Student: The target is a hemerythrin domain-containing protein from Castellaniella.

Target sequence: MTRIPADDPIAQLLADHTATRHQLALLADPARRAQAAAWFDGPAPEQHRILQQLLFPALIESMAGSDAVCLKGMTQGLSELGQALYQRWHAIRDHLGDATTATTALPAWIDDYQTYLQQADEELLPMASRLLDDAALDLLRQALK

Starting binder: MGHIFFQFFAPLFSGLSDEELAELRRRLRRARRRRRRQTRREIRRILRAGSGSLSARRRRRLIRRARGRSVLVDMKLKYLERYMRLRAAA

Modelled complex:
Amino acid sequence: MTRIPADDPIAQLLADHTATRHQLALLADPARRAQAAAWFDGPAPEQHRILQQLLFPALIESMAGSDAVCLKGMTQGLSELGQALYQRWHAIRDHLGDATTATTALPAWIDDYQTYLQQADEELLPMASRLLDDAALDLLRQALK
Amino acid sequence: MGHIFFQFFAPLFSGLSDEELAELRRRLRRARRRRRRQTRREIRRILRAGSGSLSARRRRRLIRRARGRSVLVDMKLKYLERYMRLRAAA
Repeated sequence: MTRIPADDPIAQLLADHTATRHQLALLADPARRAQAAAWFDGPAPEQHRILQQLLFPALIESMAGSDAVCLKGMTQGLSELGQALYQRWHAIRDHLGDATTATTALPAWIDDYQTYLQQADEELLPMASRLLDDAALDLLRQALK
Repeated sequence: MGHIFFQFFAPLFSGLSDEELAELRRRLRRARRRRRRQTRREIRRILRAGSGSLSARRRRRLIRRARGRSVLVDMKLKYLERYMRLRAAA
């Protein structure tokens, strides 16, 4: 069977998160840290914005009643974690040359970011792959261009 | 330390007795059975509509959505049963 080539926006989000994990590993390496830092000034916040402003509302809308309420709570928790990571990055970003920051705040931040990505990738993105309709997927596809 | 979603659900369980937890598990299992029956009926309806009224891509999408409707009940049961195992082990 010939499959029509098409962007799968959920697969693209997973790939983008994999790229961010690669950049987290580079950020942990003192020799590559300065280059990797730029990823967290632009591409990574944009990934968070797409989740918070597009993916999560679409998931909530795909459900009704108590399920929508549950998804609101779960997505709010992940949104707050992502926002806190963004705010902590600004403090860390200004002090990347500081040995104390590099040995304490930065590793903790990297670990917390990995947890954020793990929860999105393992719980919410598979749910989105099942539940989002074509209109919601088209919206995500446009944002990922 | 656990996953953010287990931490989200655990306070909902922590105020419940063992009997109340067992009743919640029974309620969620009944809900899961109802949603899975609904899913089977919906899938049969989609397949009966036939290839003449729906494209193959649209039919596959509708079936995937139908199968996804139990996802939250499955997730709630997963975290409830994890919580109950941890509580019994303590």

Tutor: Every structure and binding outcome here is a computed prediction, not an assay result.

Student: In the first round, does Y79L make the binder less sticky?

Tutor: Yes, far less sticky in the prediction. Tyr79, in the binder's third helix, hydrogen-bonds to the target's Glu123. Leucine cannot make that bond, and the variant has no reliable placement on the target. The tyrosine hydroxyl may be an important anchor, and the starting design remains the current lead.

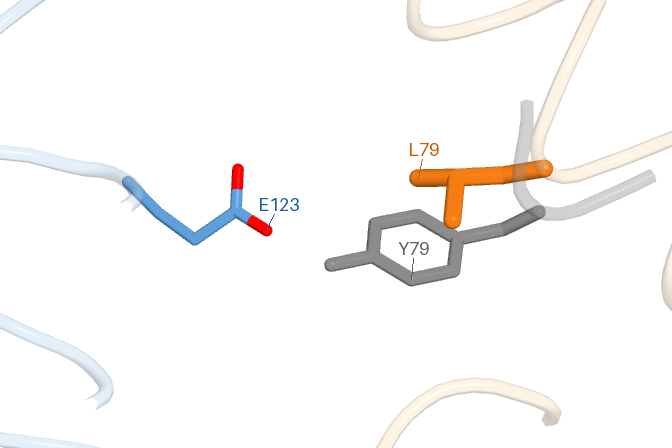
Y79L overlaid on the earlier pose near the target's Glu123, with the old side chain gray, the new one orange and target residues blue. Each close-up shows one of several predicted models, with close polar atoms joined by dashes; the text goes by what most predictions agree on, which may be fewer bonds.

Student: Does F8Y help or hurt?

Tutor: Neither, as modelled. Phe8, in the binder's first helix, rests against the target's Gly73 and Met74. Tyrosine keeps the ring and those contacts while also reaching Cys70, but that earns it no place in the current lead.

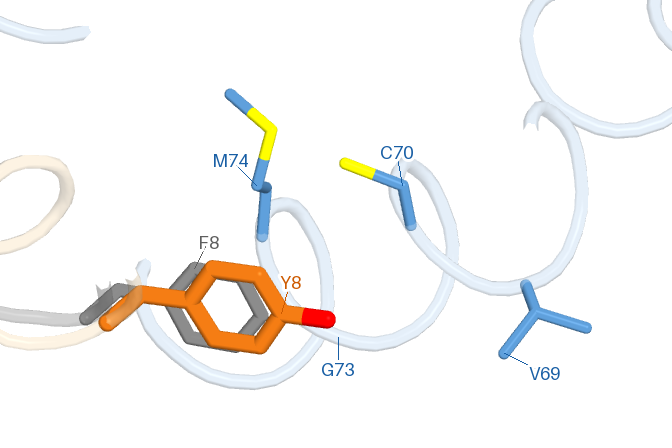
F8Y beside the target's Cys70, Gly73 and Met74.

Student: Any binding benefit from I4V?

Tutor: No predicted benefit, and no harm. Ile4, in the binder's first helix, lies against the target's Gly77, Leu78, Leu81 and Gln119. The shorter valine gives up Leu78, while its backbone hydrogen-bonds to Gln119. The binder's His3 loses its own bond to Gln119, so gains and losses may cancel. We keep isoleucine.

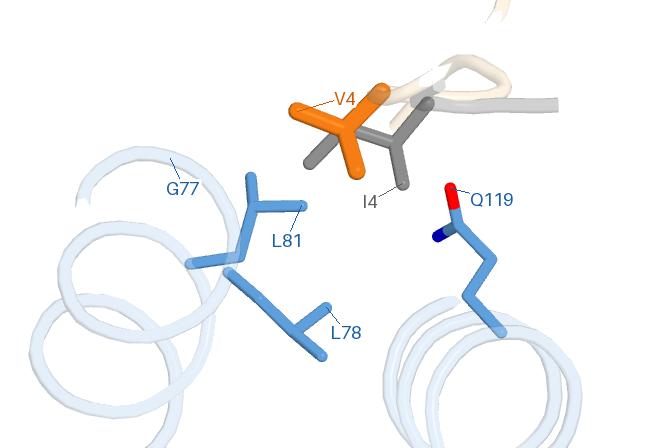
I4V with the target's Gly77, Leu78, Leu81 and Gln119.

Student: With I4L instead, does the binder hold on any differently?

Tutor: Not really; the computed hold is much the same. Leucine retains the target's Leu78 and Gln119 but leaves Gly77 and Leu81. This largely nonpolar patch seems to accept several greasy shapes. The current lead stands.

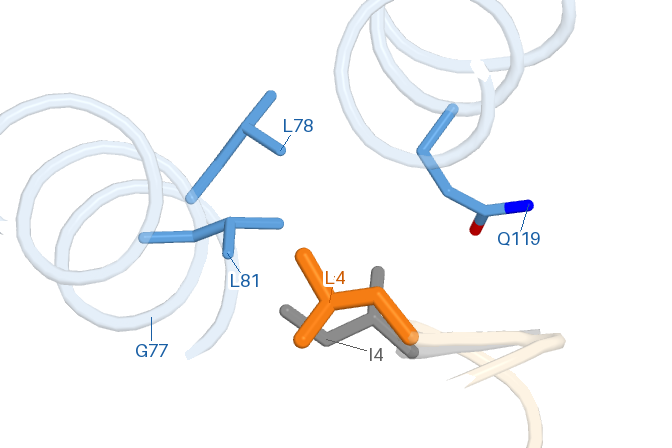
I4L with the target's Gly77, Leu78, Leu81 and Gln119.

Student: Does L72F favour or disfavour binding?

Tutor: It is predicted to do neither. Leu72, in the binder's third helix, meets the target's Met63, Asp67 and Met127. Phenylalanine keeps these and adds Cys70 and Leu71. There appears to be room for a ring but little reward for it, so leucine stays.

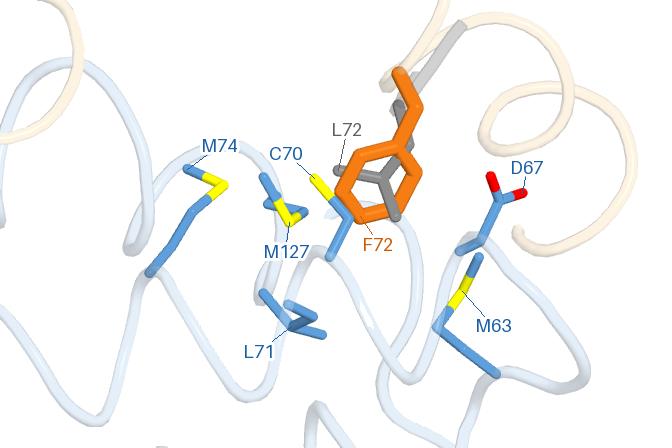
L72F among the target's Met63, Asp67, Cys70, Leu71 and Met127.

Student: Is the G68M variant less sticky?

Tutor: Yes, it is expected to be less sticky, and we drop it. Gly68, in the binder's third helix, only grazes the target's Arg130 and Leu131. With methionine, the placement of the binder becomes uncertain. Perhaps glycine lets the helix approach closely where a long side chain would crowd it.

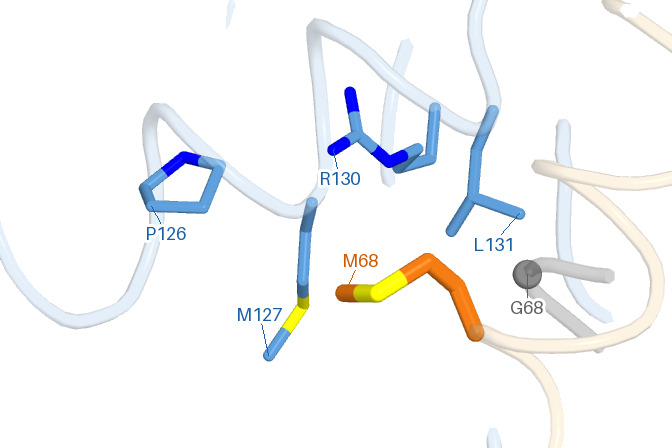
G68M near the target's Met127, Arg130 and Leu131.

Student: Does I4V+F8Y+R67E+M75F help or hurt?

Tutor: It helps predicted binding, and all four edits enter the current lead. The binder's Val4 touches the target's Gly77 and bonds to Gln119 through its backbone, while Tyr8 again reaches Cys70. In the binder's third helix, Phe75 takes over methionine's place against the target's Met74, Glu123 and Met127. Neither arginine nor glutamate at binder position 67 makes a lasting contact. I4V and F8Y are each neutral alone, but this round cannot tell us which edit or pairing matters.

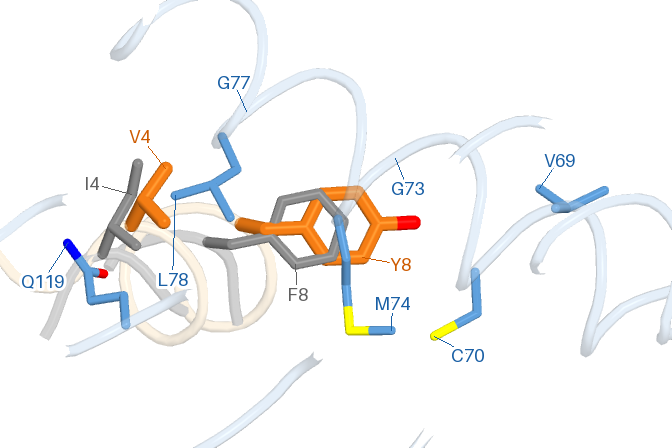
I4V and F8Y with the target's Cys70, Gly73, Met74, Gly77 and Gln119.

Student: Is there any benefit from H3N?

Tutor: Yes, a predicted benefit, so it joins the current lead. His3, in the binder's opening loop, hydrogen-bonds to the target's Gln119, whereas asparagine only brushes it. Elsewhere, the binder's Met1 reaches the target's Thr115, and the binder's Glu67 forms a salt bridge with the target's Arg130. The gain may therefore be indirect, through how the binder settles.

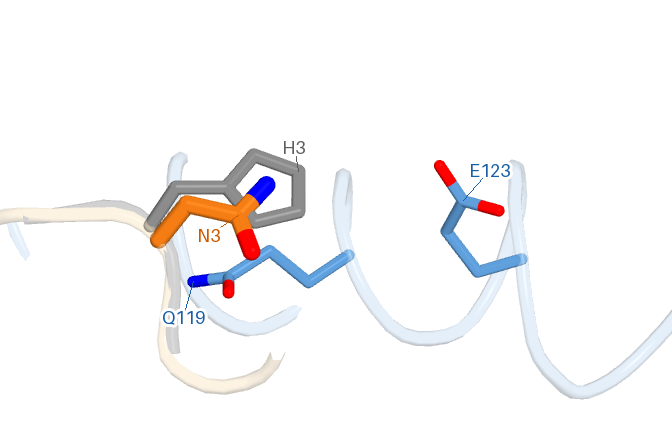
H3N near the target's Gln119 and Glu123.

Student: If we swap in F6D, does the hold change?

Tutor: Not really, according to the prediction. Position 6 in the binder's first helix stays clear of the target with either residue, which probably explains why a charge is tolerated. The binder's Met1 also comes away from the target's Leu81, Asp112 and Thr115, with no net cost. Phe6 stays.

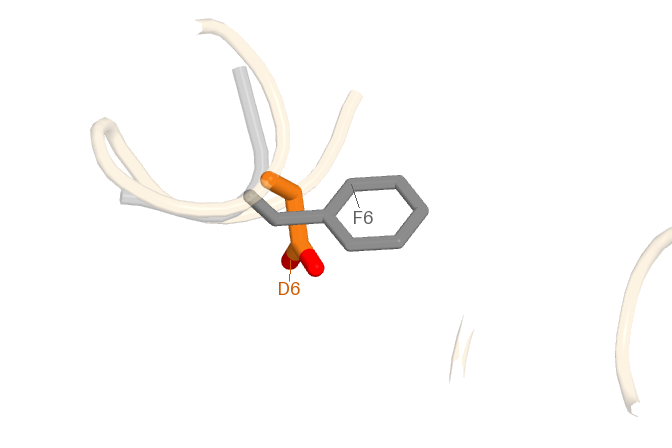
F6D, with no target residue close enough to be drawn.

Student: Would you say L72H favours or disfavours binding?

Tutor: It disfavours modelled binding and is set aside. In the current lead, the binder's Leu72 sits against the target's Asp67 and Leu71. Histidine leaves Leu71 and lies by Ser66, Asp67 and Cys70, with a backbone hydrogen bond to Asp67. Since phenylalanine is tolerated earlier, polarity is a likelier problem than ring size.

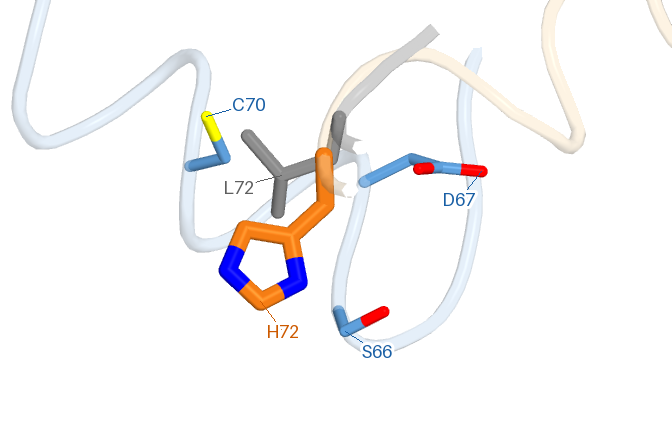
L72H by the target's Ser66, Asp67 and Cys70, with the old binder overlaid on the new pose.

Student: Does the binder become less sticky with F9I?

Tutor: Yes, the prediction is for less stickiness. Phe9, in the binder's first helix, covers the target's Cys70 and Met74. Isoleucine keeps neither contact, and the binder's Tyr8 loses Cys70 too. Being hydrophobic seems insufficient without the ring's reach, so we keep phenylalanine.

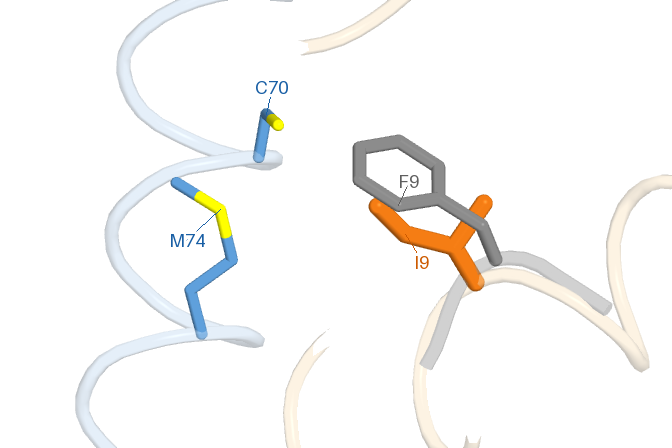
F9I near the target's Cys70 and Met74.

Student: Will N3G help or hurt?

Tutor: It is predicted to hurt, and Asn3 stays. Both residues only skim the target's Gln119, so direct contacts don't explain the result. The binder's Met1 loses its contacts, but that also happens harmlessly with F6D. Glycine may simply leave the opening loop too flexible.

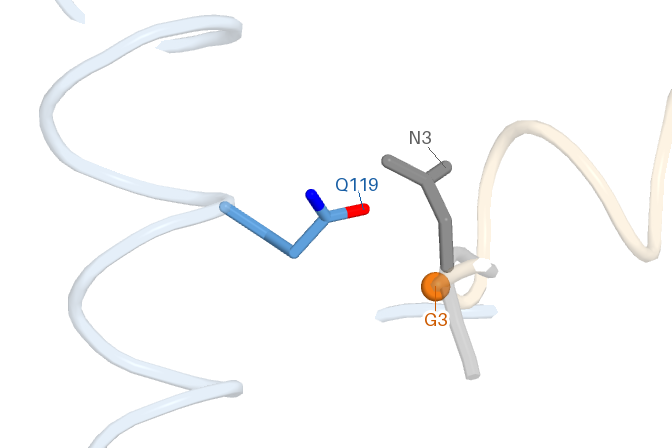
N3G near the target's Gln119.

Student: Any binding benefit from M1H+R35Y+R64Q+F75Y?

Tutor: None; the set is a predicted liability and is discarded. The binder's His1 has little of methionine's contact with the target's Leu81, Asp112 and Thr115. Tyr35, in the binder's second helix, loses arginine's faint touch on the target's Asp67. In the third helix, Gln64 lacks arginine's hydrogen bond to the backbone of the target's Ser129, while Tyr75 bonds to the backbone of the target's Glu123 but leaves Met74. The salt bridge from the binder's Glu67 also disappears. No single edit can take the blame.

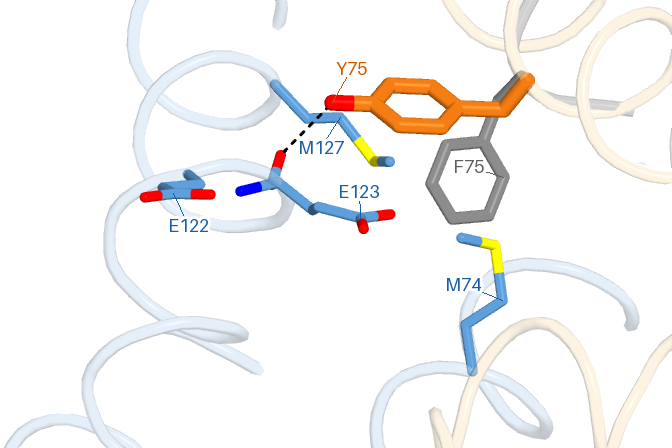
F75Y with the target's Met74, Glu123 and Met127.

Student: Does L72K change how the binder holds on?

Tutor: Yes, it is predicted to lose much of its hold, and the pose shifts. Lysine abandons the target's Leu71 for Ser66 and Cys70. It bonds to the target's Asp67 through its backbone, without forming a salt bridge. Alongside histidine, this suggests that the position needs a nonpolar side chain despite the nearby acid. Leu72 stays.

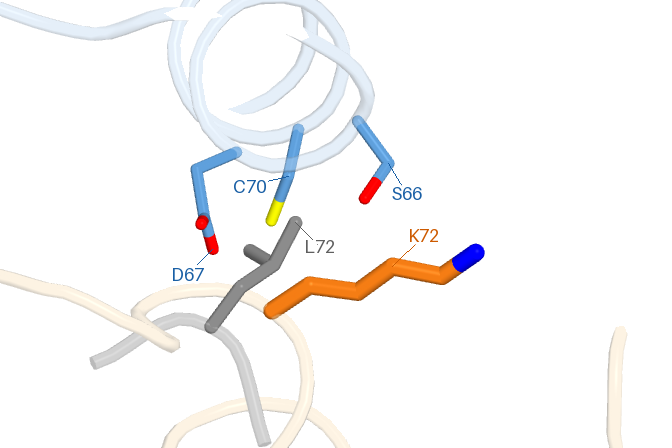
L72K by the target's Ser66, Asp67 and Cys70, with the old binder overlaid on the new pose.

Student: How about R64L: favourable or unfavourable?

Tutor: It favours computed binding and becomes part of the current lead. The binder's Arg64 hydrogen-bonds to the backbone of the target's Ser129. Leucine trades that for contact with Thr2 and Pro5, near the target's N-terminus, and with Arg130. The binder's Val71 also gains the target's Leu131. A compact nonpolar side chain plausibly suits the proline ring and avoids putting positive charge beside Arg130.

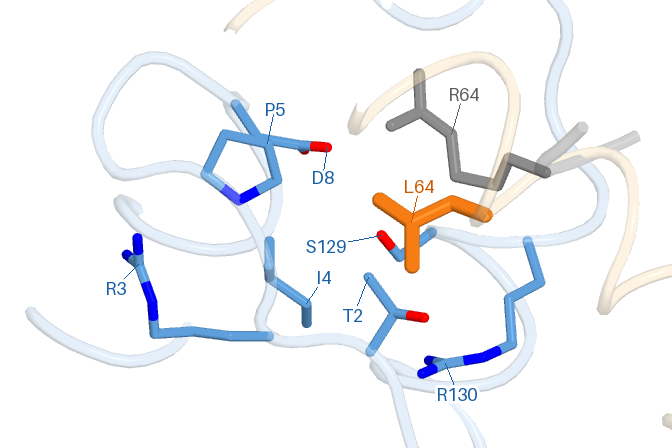
R64L with the target's Thr2, Pro5, Ser129 and Arg130.

Student: Is the binder less sticky with G2H+G68F+F75W+K76H?

Tutor: Yes, far less sticky as modelled, so none of these is kept. The binder's His2 preserves the opening loop's backbone bond to the target's Gln119. Phe68 meets the target's Met63, Asp67, Leu71 and Met127, and the pose shifts. Trp75 keeps phenylalanine's partners and adds a hydrogen bond to the target's Glu123, but His76 loses lysine's salt bridge to the target's Asp67. Bulk at binder position 68 is a suspect, given G68M, though this round does not isolate it.

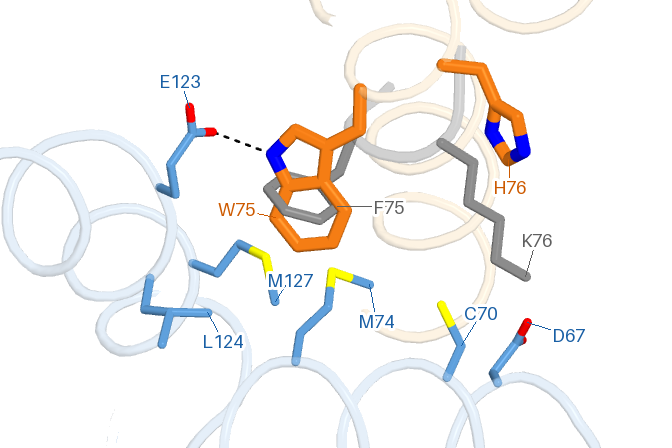
F75W and K76H with the target's Asp67, Met74, Glu123 and Met127.

Student: Does E67R help or hurt?

Tutor: It hurts predicted binding badly, and glutamate stays. In the current lead, the binder's Glu67 forms a salt bridge with the target's Arg130 and hydrogen-bonds to Thr2 and its backbone. Restoring the original arginine removes these and leaves only a glancing touch on Arg130, whose positive charge probably repels it. So glutamate matters in this setting, even though it makes no lasting contact when first introduced.

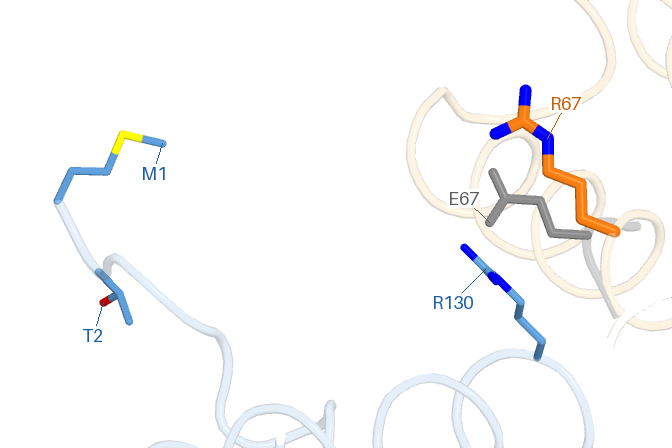
E67R near the target's Met1, Thr2 and Arg130.

Student: Which design comes out best overall?

Tutor: The one carrying H3N+I4V+F8Y+R64L+R67E+M75F. It is predicted to bind far better than the starting design, with a confidently modelled interface.

Final binder: MGNVFFQYFAPLFSGLSDEELAELRRRLRRARRRRRRQTRREIRRILRAGSGSLSARRRRRLILRAEGRSVLVDFKLKYLERYMRLRAAA

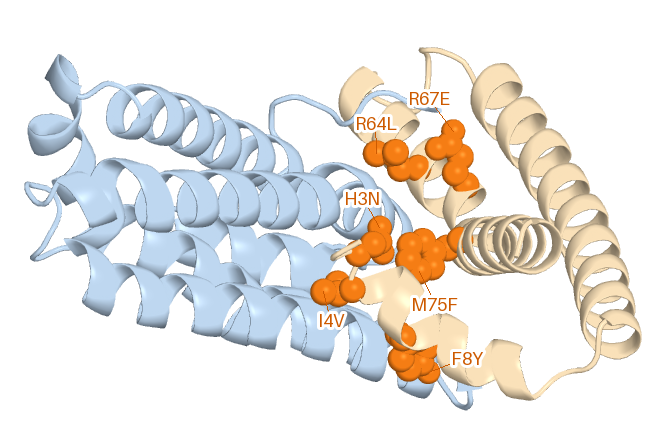
The final complex, with the target pale blue, the binder pale orange and side chains that differ from the start as orange spheres.

Student: What does this target want from a binder?

Tutor: The predictions favor a hydrophobic centre with matched charges around it. On the binder's first helix, that means an aliphatic residue at position 4 and aromatic rings at 5, 8 and 9, covering the target from Cys70 to Leu81. On the third helix, Val71, a nonpolar residue at 72 and Phe75 gather around the target's Met127, while Leu64 meets its Thr2 and Pro5.

Around these, the predictions favor the binder's Glu67 facing the target's Arg130, Tyr79 bonding to the target's Glu123, and asparagine at binder position 3. The binder's Lys76 and Lys78 pair with the target's Asp67 and Glu123, and its Arg57 and Arg58 with the target's Asp7 and Asp134, though none of these is tested alone.

The changes to avoid in the binder, as predicted, are arginine at 67, polar or charged residues at 72, bulk at 68, glycine at 3, and replacing the rings at 9 or 79 with aliphatic side chains.